A binder for this site has to cover a broad, largely nonpolar surface of strands and loops without stranding the backbone groups and charges scattered across it. The target is a PqqD family protein from Nocardioides, possibly a single domain of it, and the binder is a nanobody. All structures here are predictions, and effects on binding are computed from them rather than measured.

Target sequence: MTDSGSSAAGVEPDDRAGAGGPADAGTAVWRRATSTAYVESADESDQRVVVLDLDHLELPPYVFEGSAAQIWGCIDGDRTVAEIVHDLAEAFEVPDDVVGPDVREFVDRLRDLGLIVADDVS

Starting nanobody: QVQLQESGGGLVQAGGSLRLSCAAAGRTSSLAKFGWFRQAPGKEREFVGTMYTFLDKAYYADSVKGRFIISRDNAKNTVYLQMNSLKPEDTAVYYCAAAPPVPIDEEPEFYWGQGTQVTVSS

A model of the two together, with the target as the first chain:
């Protein structure tokens, strides 16, 4: 095994992967991949999650803080991205379009890393 | 801001055992991962095994499973590699590595020890 550490965003968007599939990040219901392990901060004021990708043990785990940790907490297998956006916007007392772009971008990043997967529940 | 010091290397007969130590000093509370890597002459450095500070579990490369055991002494900030049933192909420089968790958009940062030689004679 090499220690290349090449966890950089080398995953290319695939135009064909987006066509006609239920994997569209905007309409899918998302859950955490079974290949992940995570630990949340015991201090609720800290809002921190450490996430390990068990498929890439050569890499360090990820840390999510603040809103990233909150988005991770919403990925429960029961919500679409639109529902996550709405729930967080309501919690932050802002309109959905204020938080929507950041939520979608983060979800896309998690999908590209393989840390979340779409469920075919709709 | 983390220094790692390996010890315990040496010459051993095939079938024998050695225990390597890796003492960590500095800002060790930020570390999420400890790992062991090795590099044989003329070969790329290869992953041996890892342990995460937030899990009670170690993970190993297939070539060493069942023979090598990683353990940690939290009080001493020390990680151990118990190497049993050593074979000549285990001959290599062994490196301790440690890493903090990494934010999703940043590159991993590893701290490395200087290495300790293990030589397994037939």
């Amino acid at each position: 095994m090499t220690d290349s550490g090449s966890s950089a965003a080398g995953v290319e968007p695939d135009d064909r992967a987006g066509a006609g599939g239920p994997a569209d990040a905007g309409t899918a219901v998302w859950r955490r991949a079974t290949s992940t392990a995570y630990v949340e901060s015991a201090d609720e004021s800290d809002q921190r999650v450490v996430v390990l990708d068990l498929d890439h043990l050569e890499l360090p785990p990820y840390v999510f803080e603040g809103s990233a940790a909150q988005i991770w907490g919403c990925i429960d297998g029961d919500r679409t991205v639109a529902e996550i956006v709405h729930d967080l916007a309501e919690a932050f007392e802002v309109p959905d379009d204020v938080v929507g772009p950041d939520v979608r971008e983060f979800v896309d990043r998690l999908r590209d890393l393989g840390l979340i997967v779409a469920d075919d529940v709709s | 801001q983390v220094q790692l010091q390996e010890s315990g290397g040496g010459l051993v007969q095939a079938g024998g055992s050695l225990r390597l130590s890796c003492a960590a000093a500095g800002r060790t509370s930020s570390l999420a991962k400890f790992g062991w890597f090795r590099q044989a002459p003329g070969k790329e450095r290869e992953f041996v095994g890892t342990m995460y500070t937030f899990l009670d579990k170690a993970y190993y490369a297939d070539s060493v499973k069942g023979r090598f055991i990683i353990s940690r002494d939290n009080a001493k900030n020390t990680v151990y590699l118990q190497m049993n049933s050593l074979k000549p192909e285990d001959t290599a420089v062994y490196y301790c590595a440690a890493a903090p968790p990494v934010p999703i958009d940043e590159e991993p940062e590893f701290y490395w020890g200087q290495g300790t030689q293990v030589t397994v004679s037939s």

Numbering runs sequentially along each chain and follows no antibody scheme. In the starting design, which is the first lead, CDR1 meets the target's loop from Leu57 to Pro61, and CDR2 covers a patch around target Val39, Val50 and Leu52. CDR3 runs along the target strand at Val63 and reaches a helix bearing Arg109.

## Trial 1: Y52I

Binder Tyr52, in CDR2, rests against target Leu52, Leu57 and Pro61 and hydrogen-bonds to the Leu57 backbone. Following Y52I, the target is predicted to be bound worse than by the current lead, so the edit is dropped. Isoleucine keeps only the Leu52 contact, probably because it is too short to span the patch. A new bond from binder Lys33 to the target's Glu58 backbone apparently does not compensate.

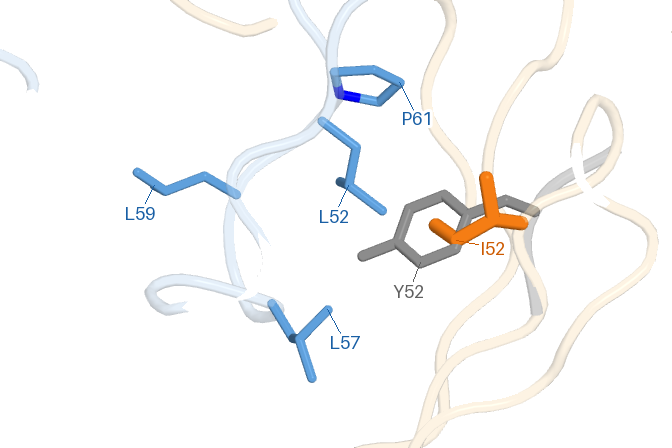
Y52I beside target Leu52, Leu57, Leu59 and Pro61, with the old side chain gray, the new one orange and target residues blue. These views use one predicted model apiece and draw its polar contacts as dashes; the discussion ignores those that don't recur across predictions.

## Trial 2: V102T

Binder Val102, in CDR3, pairs its backbone with target Pro61 and Val63 and leans on Tyr62. Taken on its own, V102T appears binding-neutral in the model and is not kept. The backbone pairing survives, binder residues 102 and 104 both lose target Tyr62, and binder Lys33 picks up target Pro60. Threonine has valine's branched shape, which likely preserves the strand-like geometry.

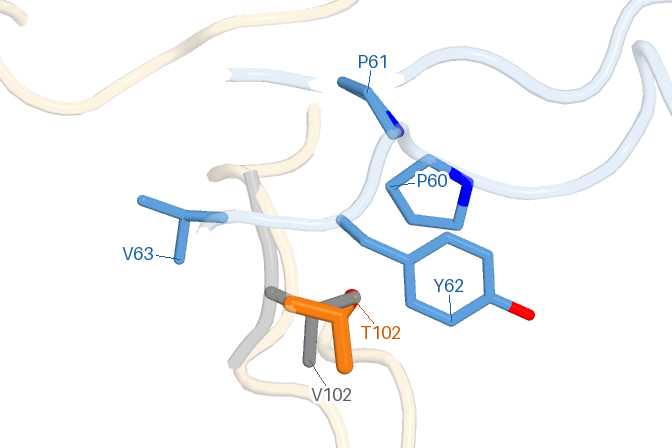
V102T with target Pro60, Pro61, Tyr62 and Val63.

## Trial 3: P103G

Binder Pro103, next along CDR3, sits against target Val63. For predicted binding, P103G is inconsequential, and proline stays. Glycine only grazes target Tyr62 and Val63, and binder Ile104 slips off Tyr62. Neither proline's rigidity nor its small contact seems essential.

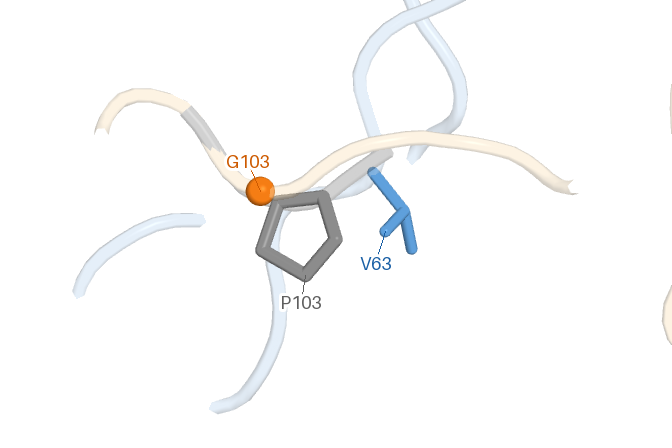
P103G next to target Val63.

## Trial 4: F54I

Binder Phe54, in CDR2, covers target Val39, Val50, Leu52 and Pro61. It seems that F54I, placed in the current lead, makes little difference to computed binding, so it is set aside. Isoleucine holds the two valines, while binder Leu55 settles onto target Val39 and Leu52. The neighbor may make up for the missing ring.

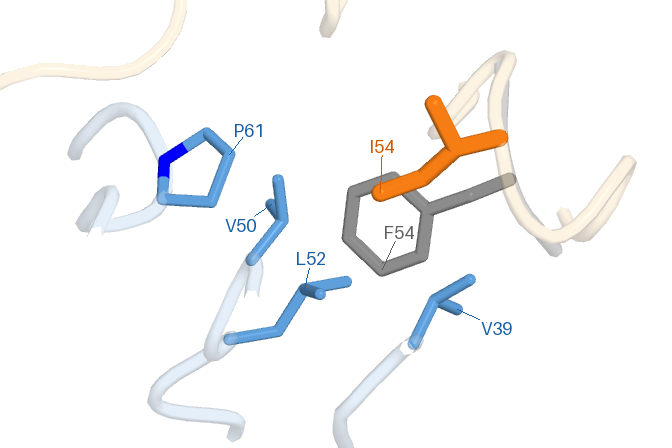
F54I among target Val39, Val50, Leu52 and Pro61.

## Trial 5: F54L+Y59S

Binder Phe54 lies on that same patch, and binder Tyr59, also in CDR2, lies on target Leu54 and Leu57. Following F54L+Y59S, the target is expected to be bound far worse than by the current lead, and the pair is discarded. The model finds no reliable placement for the binder, so there are no new contacts to read. Removing both rings may leave CDR2 too little nonpolar surface, but neither edit can be blamed alone.

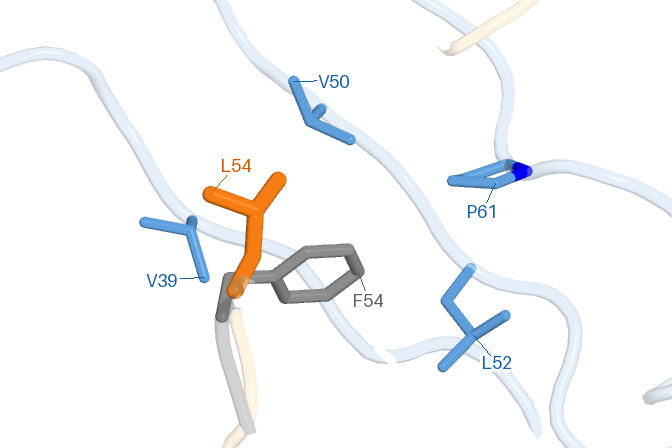
The F54L edit, with target Val39, Val50, Leu52 and Pro61.

## Trial 6: K33Y

Binder Lys33, in CDR1, hydrogen-bonds to the backbone of target Leu57 and Leu59 and lies against Leu59. Taken on its own, K33Y appears to favor predicted binding strongly, and it joins the lead. Tyrosine spreads over the whole target loop from Leu57 to Pro61 and bonds to the Leu57 and Glu58 backbone, while binder Tyr52 gives up its bond to Leu57. A broad, rigid ring probably suits this leucine- and proline-rich loop better than a flexible, charged chain.

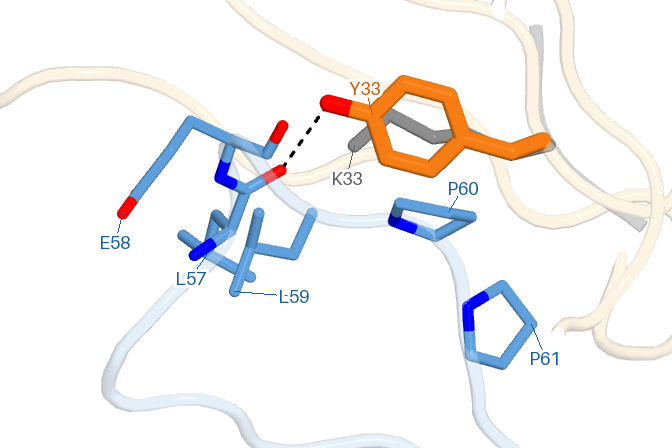
K33Y along target Leu57, Glu58, Leu59, Pro60 and Pro61.

## Trial 7: L55W

Binder Leu55, in CDR2, only brushes target Leu52. For modelled binding, L55W is of little consequence and is not carried forward. Tryptophan reaches target Ala37, Val39 and Leu52, but binder Tyr52 loses target Leu57. The gain and the loss may cancel.

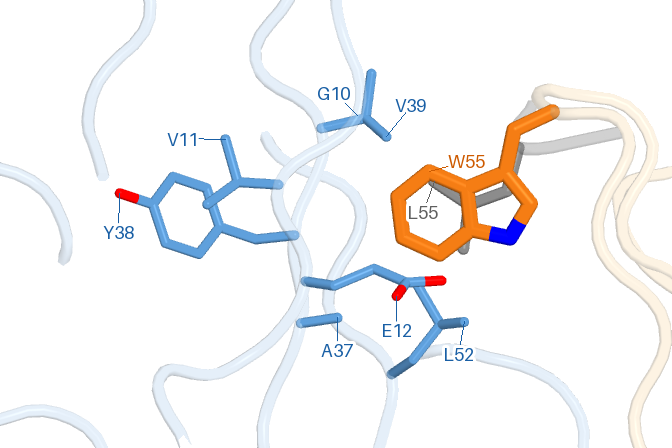
L55W near target Ala37, Tyr38, Val39 and Leu52, with the old binder laid onto the new pose.

## Trial 8: V102Y

Binder Val102 still pairs with the backbone of target Pro61 and Val63 and touches Tyr62. It seems that V102Y, placed in the current lead, is favorable to predicted binding, and it is adopted. Tyrosine retains the pairing and lies across target Pro60, Pro61 and Tyr62. Aromatic rings stack well on prolines, and this extra coverage, which neither valine nor threonine provides, is the likely gain.

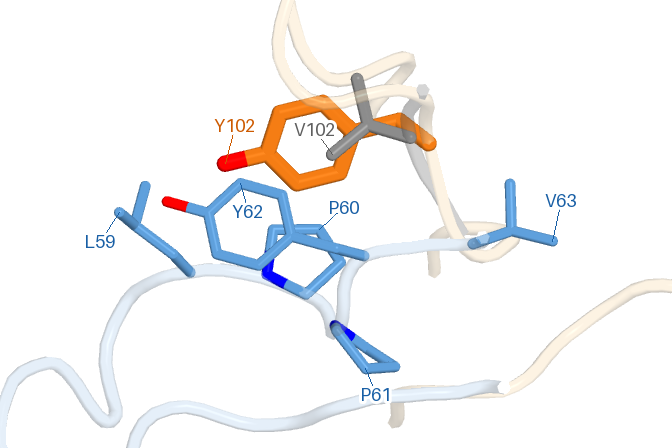
V102Y with target Leu59, Pro60, Pro61, Tyr62 and Val63.

## Trial 9: P101A

Binder Pro101, in CDR3, contacts target Pro61 and Val63. Following P101A, the target is predicted to be bound about as well as by the current lead, which stands. Alanine touches the same residues, so a small nonpolar side chain seems sufficient.

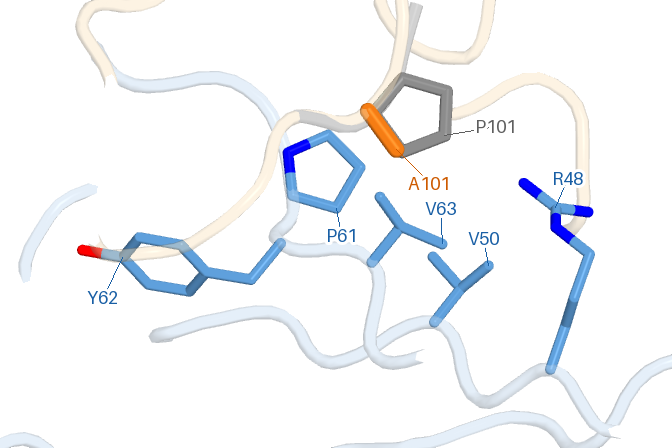
P101A near target Arg48, Val50, Pro61, Tyr62 and Val63.

## Trial 10: Y52I+P103Y

Binder Tyr52 now rests on target Leu52, Leu57 and Pro61 and bonds to the Leu59 backbone, while binder Pro103 touches target Val63. Taken as a pair, Y52I+P103Y appears to favor computed binding, and both edits enter the lead. Binder Ile52 touches only target Leu52, while binder Tyr103 lies on target Val63 and Glu65 and hydrogen-bonds to Glu65.

Nearby, binder Phe54 trades target Leu52 for Tyr38, binder Tyr59 gains target Leu52, and binder Tyr33 loses its bond to target Glu58. Y52I alone was predicted to hurt in trial 1, but position 33 then held lysine, and the ring now there may make Tyr52 dispensable. Neither edit is isolated in this background, so the credit belongs to the pair.

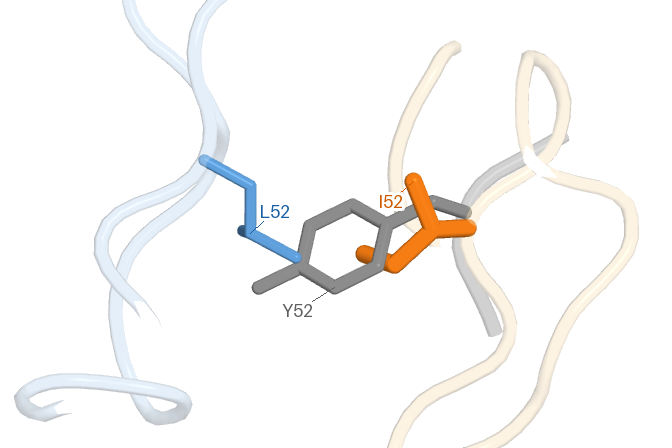
The Y52I edit beside target Leu52, with the old binder laid onto the new pose.

## Trial 11: Y33F+Y59F

Binder Tyr33 covers target Leu57 through Pro61 and bonds to the Leu57 backbone, and binder Tyr59 covers target Leu52, Leu54 and Leu57. For predicted binding, Y33F+Y59F is inconsequential, and both tyrosines stay. Binder Phe33 keeps target Glu58, Leu59 and Pro60 but loses the bond, and binder Phe59 keeps all of its leucine partners. The hydroxyls seem to add little.

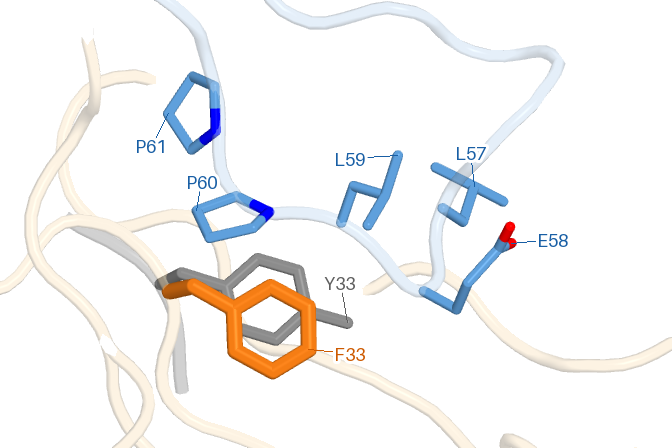
The Y33F edit against target Leu57, Glu58, Leu59, Pro60 and Pro61.

## Trial 12: L55M

Binder Leu55 lightly skims target Ala37, Val39 and Leu52. It seems that L55M, placed in the current lead, leaves expected binding about level, and it is passed over. Methionine settles on target Ala37, while binder Phe54 loses target Tyr38. With leucine, tryptophan and methionine all faring alike, this position looks peripheral.

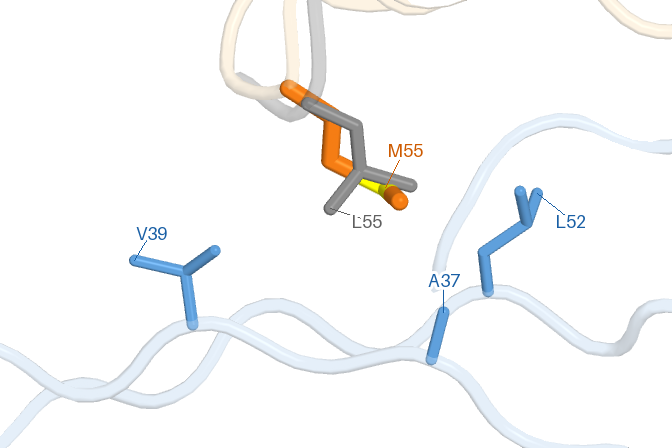
L55M with target Ala37, Val39 and Leu52.

## Trial 13: Y33F

Binder Tyr33, with its bond to target Leu57 and its spread across that loop, is now edited alone. Following Y33F, the target is modelled as bound about as well as by the current lead, so tyrosine remains. Phenylalanine again sheds the bond and the contacts with target Leu57 and Pro61. This suggests that the advantage over lysine comes mainly from a ring lying on target Glu58, Leu59 and Pro60.

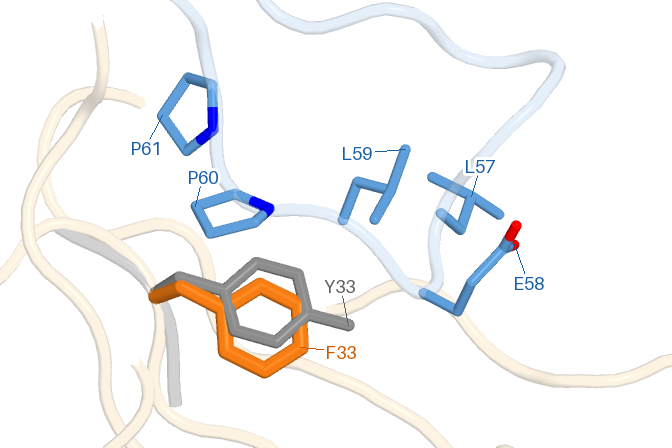
Y33F along target Leu57, Glu58, Leu59, Pro60 and Pro61.

## Trial 14: Y59N

Binder Tyr59 lies across target Leu52, Leu54 and Leu57. Taken on its own, Y59N appears neutral for predicted binding and is not adopted. Asparagine retains only target Leu57, and the contacts do not explain why the loss costs so little. A small polar residue is tolerated here in this lead, so trial 5 cannot simply be blamed on the serine.

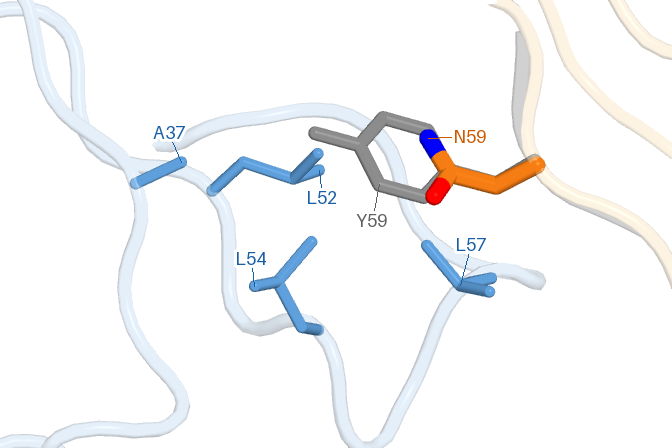
Y59N near target Ala37, Leu52, Leu54 and Leu57.

## Trial 15: Y103F

Binder Tyr103 rests on target Val63 and Glu65 and hydrogen-bonds to Glu65. For computed binding, Y103F is inconsequential, and the lead is unchanged. The ring keeps both contacts without the bond, which may be worth little because water can satisfy the glutamate instead.

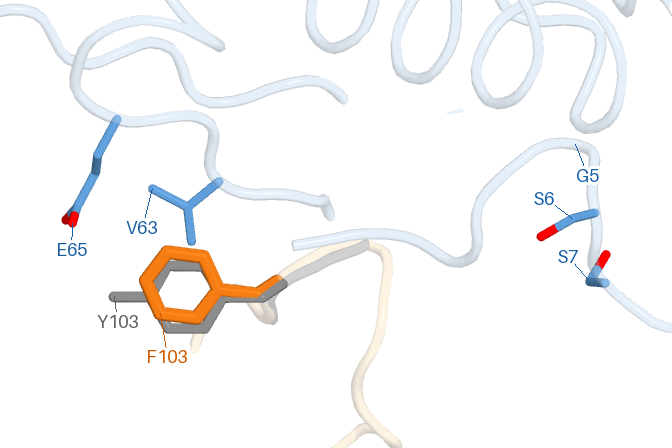
Y103F with target Val63 and Glu65, and Gly5, Ser6 and Ser7 nearby.

## Trial 16: Y103D

The edit again replaces binder Tyr103, the partner of target Val63 and Glu65. It seems that Y103D, placed in the current lead, has little effect on predicted binding, and it is not kept. Aspartate hardly reaches target Val63 and has no contact with Glu65, and binder Phe54 loses target Tyr38. Even the ring appears dispensable, so the contacts of Tyr103 do not account for the gain in trial 10.

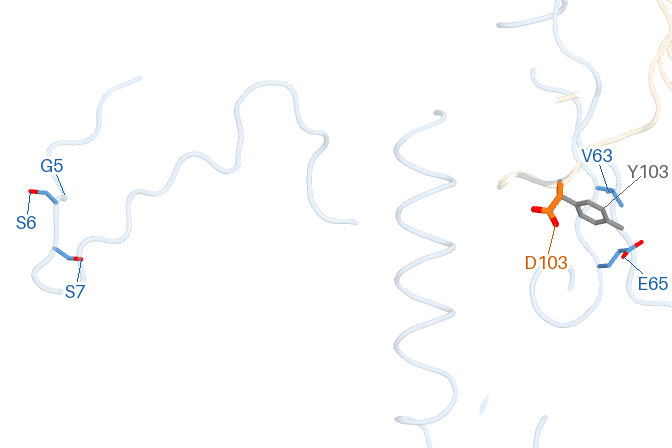
Y103D with target Val63 and Glu65, and Gly5, Ser6 and Ser7 nearby.

## The resulting design

The best design overall is the lead from trial 10, carrying K33Y+Y52I+V102Y+P103Y. It is predicted to bind far better than the start, with a confidently modelled interface.

Final nanobody: QVQLQESGGGLVQAGGSLRLSCAAAGRTSSLAYFGWFRQAPGKEREFVGTMITFLDKAYYADSVKGRFIISRDNAKNTVYLQMNSLKPEDTAVYYCAAAPPYYIDEEPEFYWGQGTQVTVSS

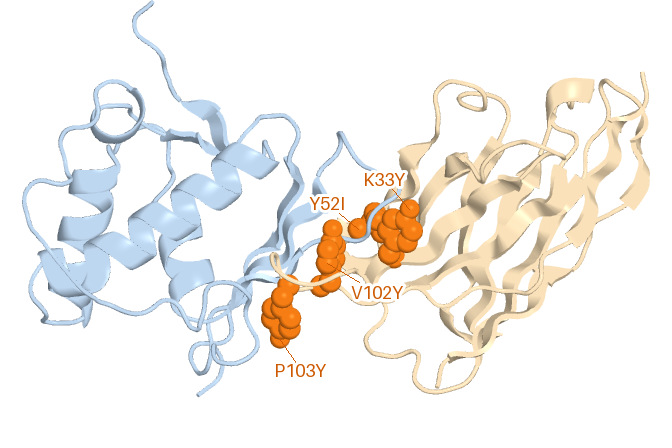
The whole final complex, with the target pale blue, the binder pale orange and the side chains that differ from the start as orange spheres.

## What this target wants

Above all, the predictions favor aromatic rings on the target loop from Leu57 to Pro61. Binder position 33 takes tyrosine or phenylalanine, and position 102 does best, of the residues tried, with tyrosine over target Pro60, Pro61 and Tyr62 and its backbone paired with Pro61 and Val63.

Other contacts come from positions that were never edited, so their importance is untested. Binder Ile104 lies against target Tyr62, Phe64, Phe106, Arg109 and Leu113, and binder Asp105 forms a salt bridge with target Arg109. The binder's framework residues Phe37 and Phe47 touch target Glu58.

In CDR2, the predictions favor keeping a sizeable nonpolar side chain at position 54, over target Val39 and Val50. Binder positions 55, 59, 101 and 103 tolerate the single edits tried, and the hydroxyls at 33, 59 and 103 appear optional. The changes to avoid are shortening Tyr52 to isoleucine on its own while position 33 is still lysine, and trimming the rings at 54 and 59 together, at least in the starting design.